The target, a putative Se/S carrier protein-like domain-containing protein from Eubacteriales: MEACYYLLTFDRSQSALSAERVLRPRVPVQVMPTLRQLSVSCGISLRVEREHYPALAAALRDALLSPEEYRLYYVDHTQIKEMKEG

The starting antibody Fv: VH: EVQLVQSGAEVKKPGESLKISCKGSGYTFTDYLLGWVRQMPGKGLEWMGDILPKVSFTTYSEKFKVQVTISADKSISTAYLQWSSLKASDTAMYYCARPEYGASGDAIEAIEYWGQGTLVTVSS VL: DIVMTQTPLSLSVTPGQPASISCRSSQSLVSRLGITYLHWYLQKPGQSPQLLIYKVSNRLSGVPDRFSGSGSGTDFTLKISRVEAEDVGVYYCSQQFTKTTTFGQGTKVEIK

Co-folded model of the target and the binder:
Amino acid sequence: MEACYYLLTFDRSQSALSAERVLRPRVPVQVMPTLRQLSVSCGISLRVEREHYPALAAALRDALLSPEEYRLYYVDHTQIKEMKEG
Amino acid sequence: EVQLVQSGAEVKKPGESLKISCKGSGYTFTDYLLGWVRQMPGKGLEWMGDILPKVSFTTYSEKFKVQVTISADKSISTAYLQWSSLKASDTAMYYCARPEYGASGDAIEAIEYWGQGTLVTVSS
Amino acid sequence: DIVMTQTPLSLSVTPGQPASISCRSSQSLVSRLGITYLHWYLQKPGQSPQLLIYKVSNRLSGVPDRFSGSGSGTDFTLKISRVEAEDVGVYYCSQQFTKTTTFGQGTKVEIK
């Protein structure tokens, strides 16, 4: 459970960097390599700790990122689960 | 203004090592990808790979993956391209290149800034 | 890797006449956002490459309006309405749709 977090993945590295710039004022995000299990297209992702999920959820509801720009996952030691905004 | 300044031309023999540099200024070095592009004499552009200095994450073209090492020193805003053992076929011009990025569909998101190039000549 | 194919590879143009360069990608370059990551670069003799057009049709600031880009999906075109002496060089199309970048072979434009 100590490894539980949210992960935003992107099709392009530049998209990940652009999203980090947009989210950083409202949401503590960490740039990290995309998990190997998810690394089909882009090698850079944004990690958000569980305690910051309310801020992330609010930022996504406020459309700071278009839903088409990213995929959102919940990561724990047993699974990686894709989450849908709506 | 954004500037990418590369190290000077190199003349080497096959089997020698080499590390060339690209110093970025006028922007937050660690926040942008910085890539390397090869141009063999009389040939076109070939993307070799890039690095995100913030986390030292590299992506390589499959062609170059085991032939070169891309690295960066954040403390001096400098990226590197390195060979452990040069071949005559490594004779080329090498450019560093920085893509732009943005939060919207009208952002450039292409390689806007290029270094002046480093000519590497490897002759037996 | 996405293969980018340019035609022609060489083009000799009378000053003031139009030029057209074709670029074809081995797969669609359109993202889930509907953005097409196809760019055009010019390398003038003895110089570094420079960005001309990004995302198919957007001219970078300072690029003359005689340059235009068009196309969709896998087929793209760069047009120069009236070629001038300063337009001499090698033109490259490029994709940044995936985590790797690829370039076309280049089209050398010369004045005859």

The site centres on the target's helical residues Gln14, Leu17, Ser18 and Arg21. It also takes in a nonpolar patch of Val31, Pro33 and Ile44, and a charged region with Asp11, Arg12, Glu68 and Glu69. Antibody residues are always marked heavy or light and numbered sequentially along each chain; unmarked residues are the target's.

Every structure and outcome here is computed, with a model's score for the interface standing in for an experiment. Each mutant is built on and compared with the template, the best design so far.

## Mutant 1

Light Arg32 forms a salt bridge with Asp11 and rests against Glu68, while light Leu33 contacts Glu68 and Glu69. What do light Arg32Trp and light Leu33His do?

Prediction: The mutant scores far below the template. The model cannot place it reliably, so its contacts are unknown. Losing a positive charge beside acidic residues is a plausible cause.

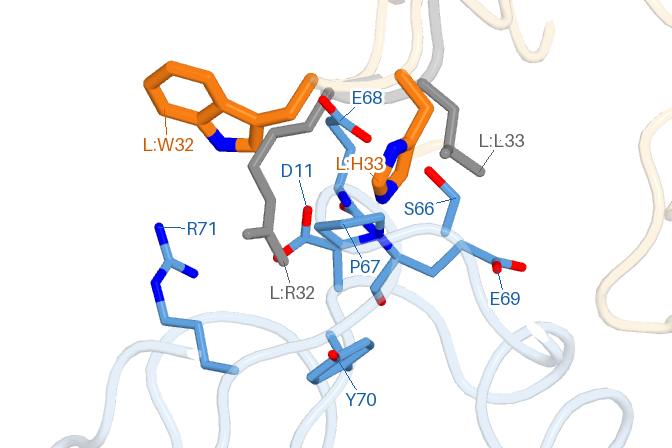
Light Arg32Trp and light Leu33His overlaid on the template's pose, with old side chains gray, new ones orange, and target residues, including Asp11 and Glu68, blue. In every panel, a dashed line is a polar contact in that particular model; some don't hold up in repeat predictions, and the text doesn't count them.

## Mutant 2

Heavy Asp31 only grazes Leu17 and Arg24, whereas heavy Leu52 lies against Leu17 and Ile44. How do heavy Asp31Leu and heavy Leu52Asn fare?

Prediction: By the score, the pair is greatly inferior. No dependable pose emerges, but a polar amide may be poorly suited to two hydrocarbon neighbours.

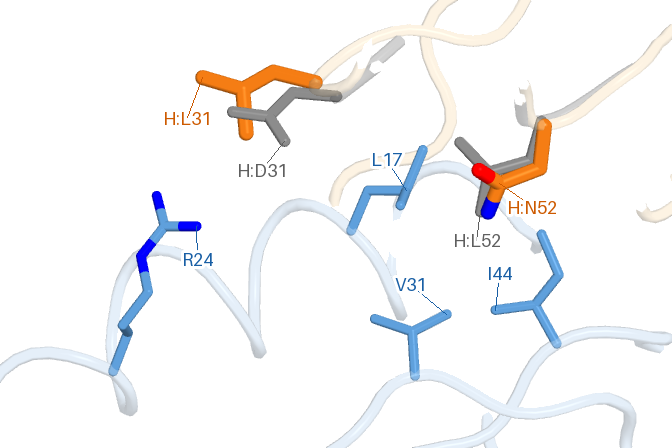
Heavy Asp31Leu and heavy Leu52Asn laid onto the template's pose near Leu17, Arg24 and Ile44.

## Mutant 3

In CDR-L3, light Gln96 makes a backbone hydrogen bond to Arg12, and light Lys99 brushes Ser41, Cys42 and Gly43. What follows from light Gln96Asp with light Lys99Gln?

Prediction: This mutant scores above the template and replaces it. Light Asp96 keeps the backbone bond, adding a salt bridge to Arg12 and a hydrogen bond to Gln14. Light Gln99 makes only faint contacts. The new charge pair probably helps, though neither mutation is tested alone.

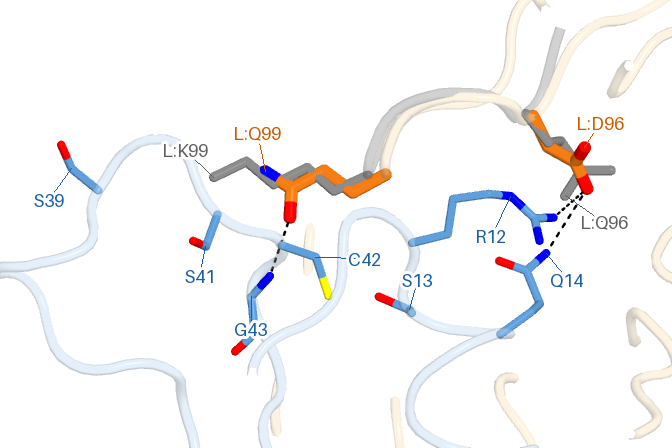
Light Gln96Asp and light Lys99Gln with Arg12, Gln14, Cys42 and Gly43.

## Mutant 4

Heavy Tyr101, in CDR-H3, lies across Leu17, Ser18 and Arg21. With that arginine nearby, what does heavy Tyr101Glu bring?

Prediction: It scores far lower than the template. The glutamate hardly reaches Arg21, and light Arg32 loses its contacts with Glu68. Charge apparently cannot replace a broad ring against this helix.

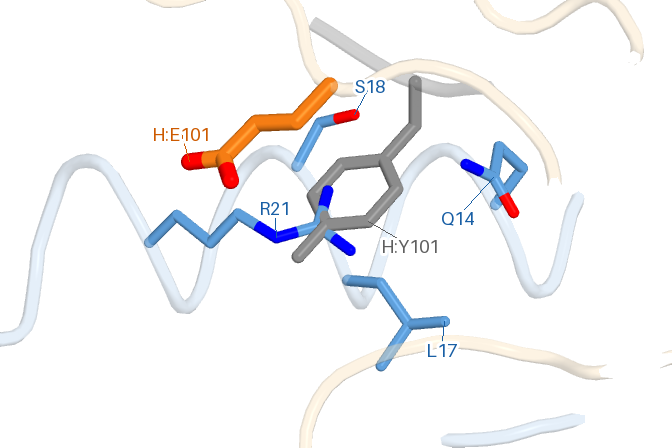
Heavy Tyr101Glu beside Leu17, Ser18 and Arg21.

## Mutant 5

Heavy Val55, in CDR-H2, touches Val31. Does one extra carbon, from heavy Val55Ile, matter?

Prediction: The mutant is superior by the score and becomes the template. Isoleucine holds Val31 and also reaches Met32 and Pro33, probably covering the nonpolar patch more fully.

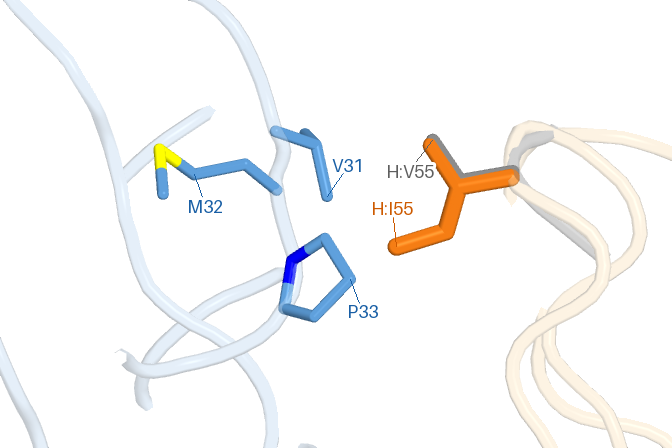
Heavy Val55Ile with Val31, Met32 and Pro33.

## Mutant 6

Heavy Tyr101 covers Gln14, Leu17, Ser18 and Arg21; light Arg32 bonds to Asp11 and the Glu68 backbone. What happens with heavy Tyr101Lys and light Arg32Gly?

Prediction: The score falls far below the template's. The pose is uncertain, but removing both an aromatic surface and a salt bridge could undermine two parts of the interface at once.

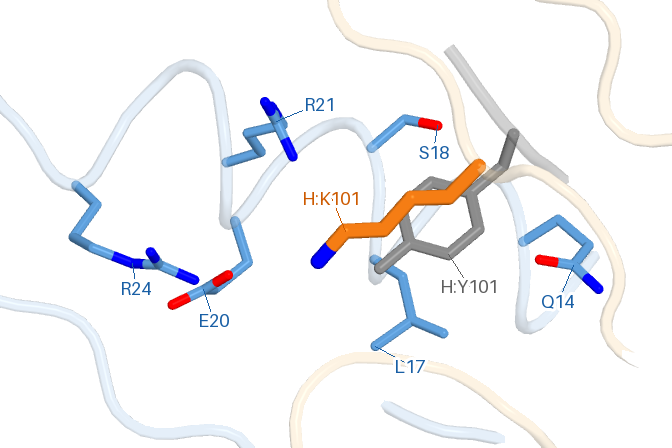
Heavy Tyr101Lys near Gln14, Leu17, Ser18 and Arg21.

## Mutant 7

Heavy Glu109 pairs with Arg12, and light Leu33 leans on Glu68 and Glu69. What if both shrink, through heavy Glu109Asp and light Leu33Gly?

Prediction: Together they score above the template, and both are carried forward. Heavy Asp109 retains the salt bridge, while light Gly33 scarcely meets the glutamates. Elsewhere, Arg21 gains a salt bridge from heavy Glu100 and a backbone hydrogen bond from heavy Tyr101. CDR-H3 may settle better, though either mutation could be responsible.

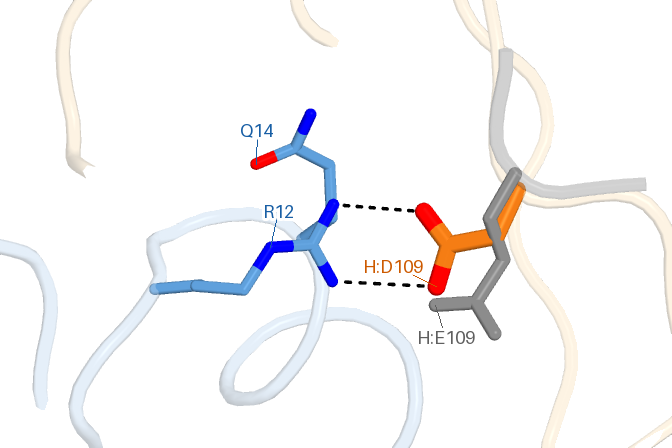
Heavy Glu109Asp with Arg12 and Gln14.

## Mutant 8

Heavy Ala103 hydrogen-bonds through its backbone to Ser18. What does the hydroxyl of heavy Ala103Ser change?

Prediction: The score is about level, so the template stays. The same bond persists, presumably because it does not rely on the side chain.

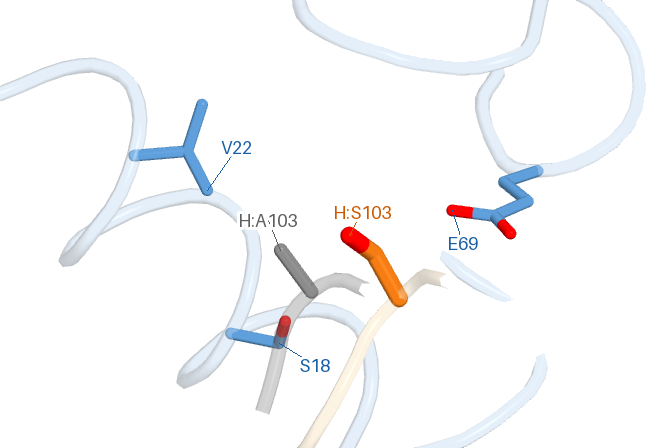
Heavy Ala103Ser near Ser18, Val22 and Glu69.

## Mutant 9

Heavy Leu33 contacts Gln14 and Leu17, and heavy Phe57 spans Pro33, Gly43 and Ile44. Where do heavy Leu33Lys and heavy Phe57Val leave the design?

Prediction: It scores below the template. Heavy Lys33 touches Leu17 and hydrogen-bonds to Ser13, but heavy Val57 reaches only Pro33. The lost packing may outweigh the added bond.

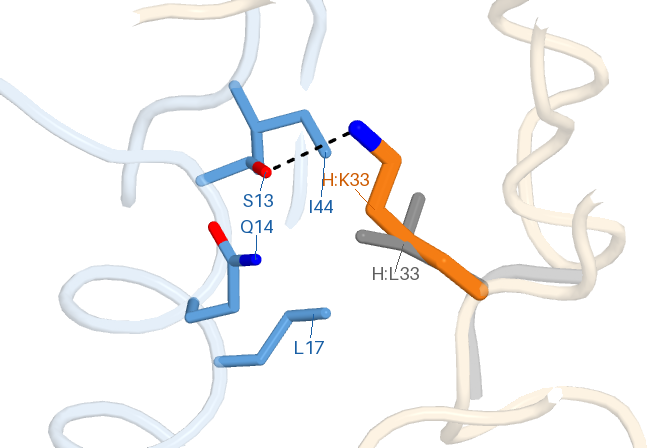
Heavy Leu33Lys among Ser13, Gln14, Leu17 and Ile44.

## Mutant 10

Heavy Tyr32 hydrogen-bonds to Arg21, while light Arg32 engages Asp11 and Glu68. How does the design respond to heavy Tyr32Thr and light Arg32Tyr?

Prediction: It is far inferior by the score. No trustworthy pose is available, though tyrosine cannot supply the charge for Asp11, and threonine may be too short for Arg21.

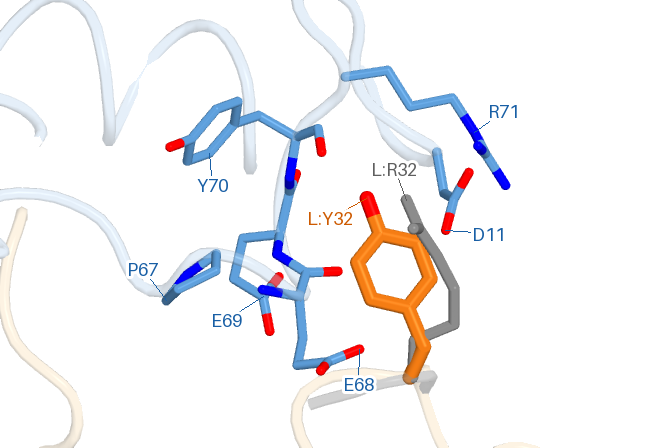
Light Arg32Tyr superimposed on the template's pose near Asp11, Glu68 and Arg71.

## Mutant 11

Heavy Glu100 forms a salt bridge with Arg21. What comes of reversing its charge with heavy Glu100Lys?

Prediction: This single mutation scores far below the template. The lysine finds no stable partner, and hydrogen bonds from heavy Tyr32, heavy Tyr101 and heavy Gly102 disappear, despite some new contacts with Arg21. The acid seems to help organise the surrounding network.

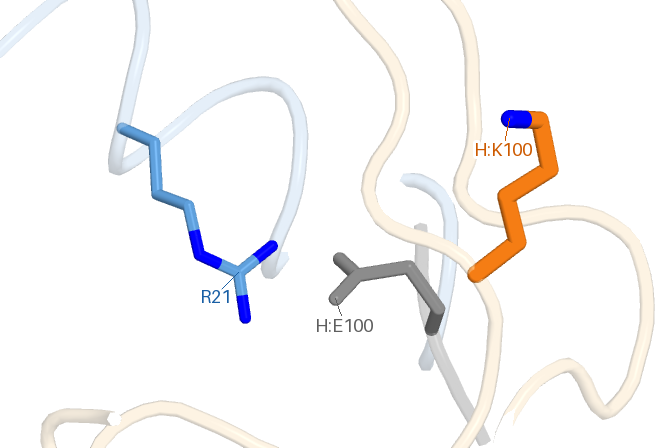
Heavy Glu100Lys and Arg21.

## Mutant 12

Heavy Asp31 now pairs with Arg24, and heavy Ile55 covers Val31, Met32 and Pro33. What about the conservative pair heavy Asp31Asn and heavy Ile55Val?

Prediction: By the score, it is inferior. Heavy Asn31 loses the salt bridge, and heavy Val55 retains only Val31. Mutant 5 suggests that valine carries a cost; the asparagine's share is unresolved.

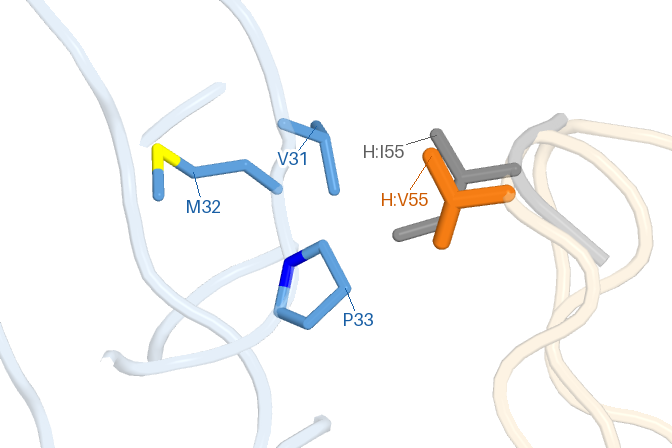
Heavy Ile55Val beside Val31, Met32 and Pro33.

## Mutant 13

Light Arg32 bridges to Asp11, while light Gly33 skims Glu68 and Glu69. What if light Arg32Gln and light Gly33Lys move the positive charge one position along?

Prediction: The mutant scores below the template. Light Lys33 contacts both glutamates and forms a salt bridge with Glu69, but light Gln32 merely grazes Arg71. The new pairing apparently does not make up for the old.

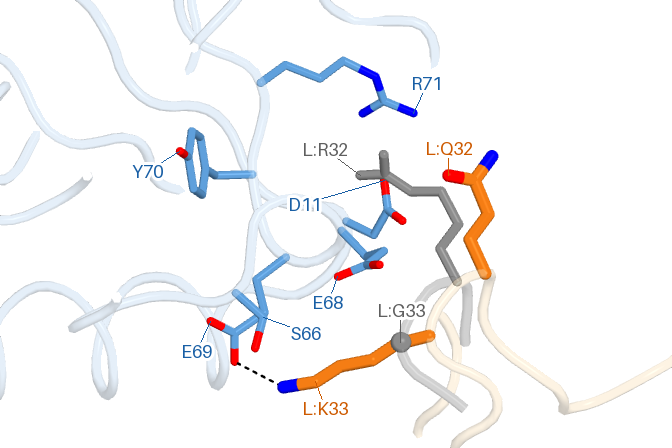
Light Arg32Gln and light Gly33Lys with Asp11, Glu68, Glu69 and Arg71.

## Mutant 14

Heavy Gly102 makes a backbone hydrogen bond to Ser18, and light Tyr37 rests on Arg12. How do the larger residues of heavy Gly102Asp and light Tyr37Trp compare?

Prediction: They score far below the template. Light Trp37 still meets Arg12, but heavy Asp102 and heavy Ala103 lack the bonds to Ser18, and heavy Glu100 loses its bridge to Arg21. A side chain in place of glycine may disturb the loop.

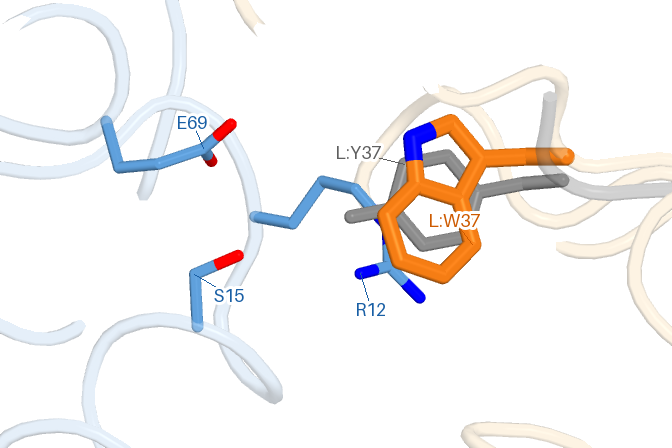
Light Tyr37Trp near Arg12, Ser15 and Glu69.

## Mutant 15

Heavy Tyr101 lies along the helix from Gln14 to Arg21, and light Tyr37 contacts Arg12. What results from heavy Tyr101Trp with light Tyr37Gln?

Prediction: The combination is inferior by the score. Both new residues keep their predecessors' contacts, although light Asp96 loses its hydrogen bond to Gln14. Beyond that, the contacts explain little.

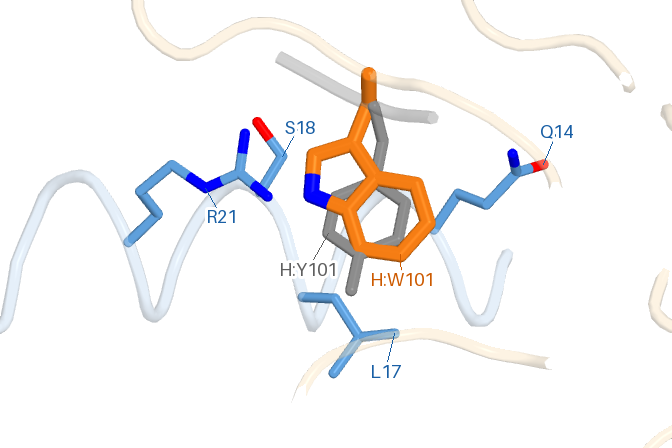
Heavy Tyr101Trp with Gln14, Leu17, Ser18 and Arg21.

## Mutant 16

Heavy Phe57 sits on Pro33, Gly43 and Ile44; heavy Glu100 pairs with Arg21. Do heavy Phe57Tyr and heavy Glu100Asp shift the balance?

Prediction: The score drops below the template's. Heavy Tyr57 preserves the packing and adds a hydrogen bond to the Gly43 backbone, but heavy Asp100 makes no lasting contact. Heavy Ala103 and heavy Asp109 also lose their bonds to the target. Aspartate may be too short to hold Arg21.

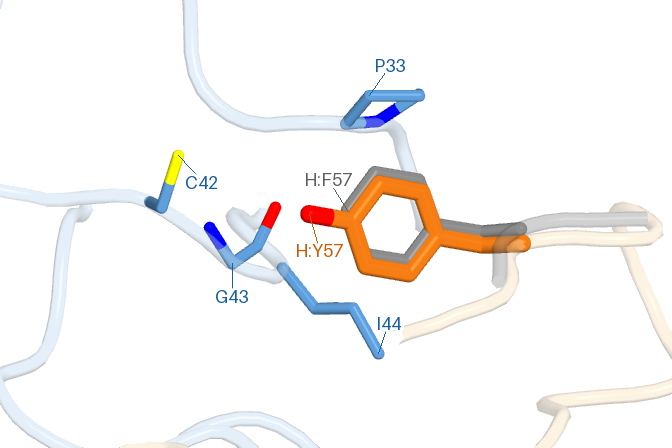
Heavy Phe57Tyr beside Pro33, Gly43 and Ile44.

## Mutant 17

Heavy Leu33 meets Gln14 and Leu17, and heavy Asp109 bridges to Arg12. What is the effect of heavy Leu33Val and heavy Asp109Leu?

Prediction: The mutant is greatly inferior by the score. Heavy Val33 hardly reaches Leu17, heavy Leu109 trades the salt bridge for contact with Gln14, and heavy Ala103 loses its bond to Ser18. Reduced packing and the missing charge may both contribute.

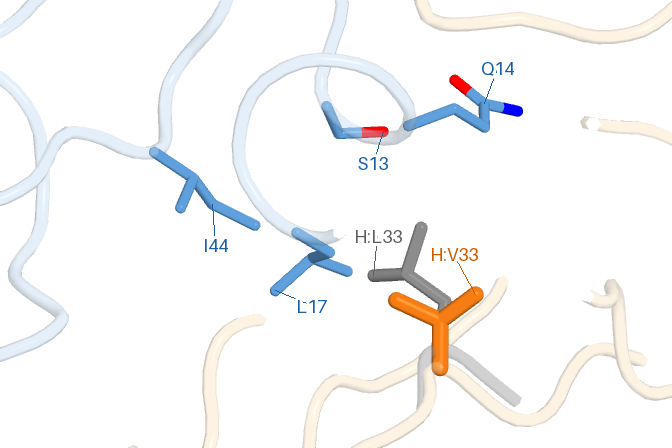
Heavy Leu33Val near Ser13, Gln14, Leu17 and Ile44.

## What the target wants

The best design overall is mutant 7: VH: EVQLVQSGAEVKKPGESLKISCKGSGYTFTDYLLGWVRQMPGKGLEWMGDILPKISFTTYSEKFKVQVTISADKSISTAYLQWSSLKASDTAMYYCARPEYGASGDAIDAIEYWGQGTLVTVSS VL: DIVMTQTPLSLSVTPGQPASISCRSSQSLVSRGGITYLHWYLQKPGQSPQLLIYKVSNRLSGVPDRFSGSGSGTDFTLKISRVEAEDVGVYYCSQDFTQTTTFGQGTKVEIK

It scores far above the start and carries heavy Val55Ile, heavy Glu109Asp, light Leu33Gly, light Gln96Asp and light Lys99Gln. Its interface is modelled with confidence.

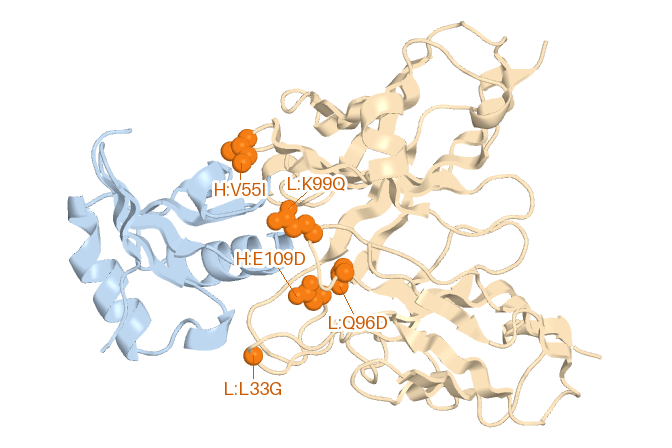
The whole complex, with the target pale blue, the antibody pale orange and side chains that differ from the start as orange spheres.

Along the helix, the predictions favor a tyrosine ring at heavy 101, glycine at heavy 102 beside Ser18, and leucines at heavy 33 and heavy 52 against Leu17. Over the nonpolar patch, they favor the reach of heavy Ile55 and an aromatic ring at heavy 57.

Around this packing, they favor matched charges: heavy Glu100 for Arg21, heavy Asp31 for Arg24, heavy Asp109 and light Asp96 for Arg12, and light Arg32 for Asp11. Single mutations support the choices at heavy 55, heavy 100 and heavy 101; the others rest on paired changes.

The predictions argue against removing or reversing these charges, shortening heavy Glu100, and making the packing residues smaller or charged. In these mutants, a new polar bond does not appear to repay the loss of an established contact.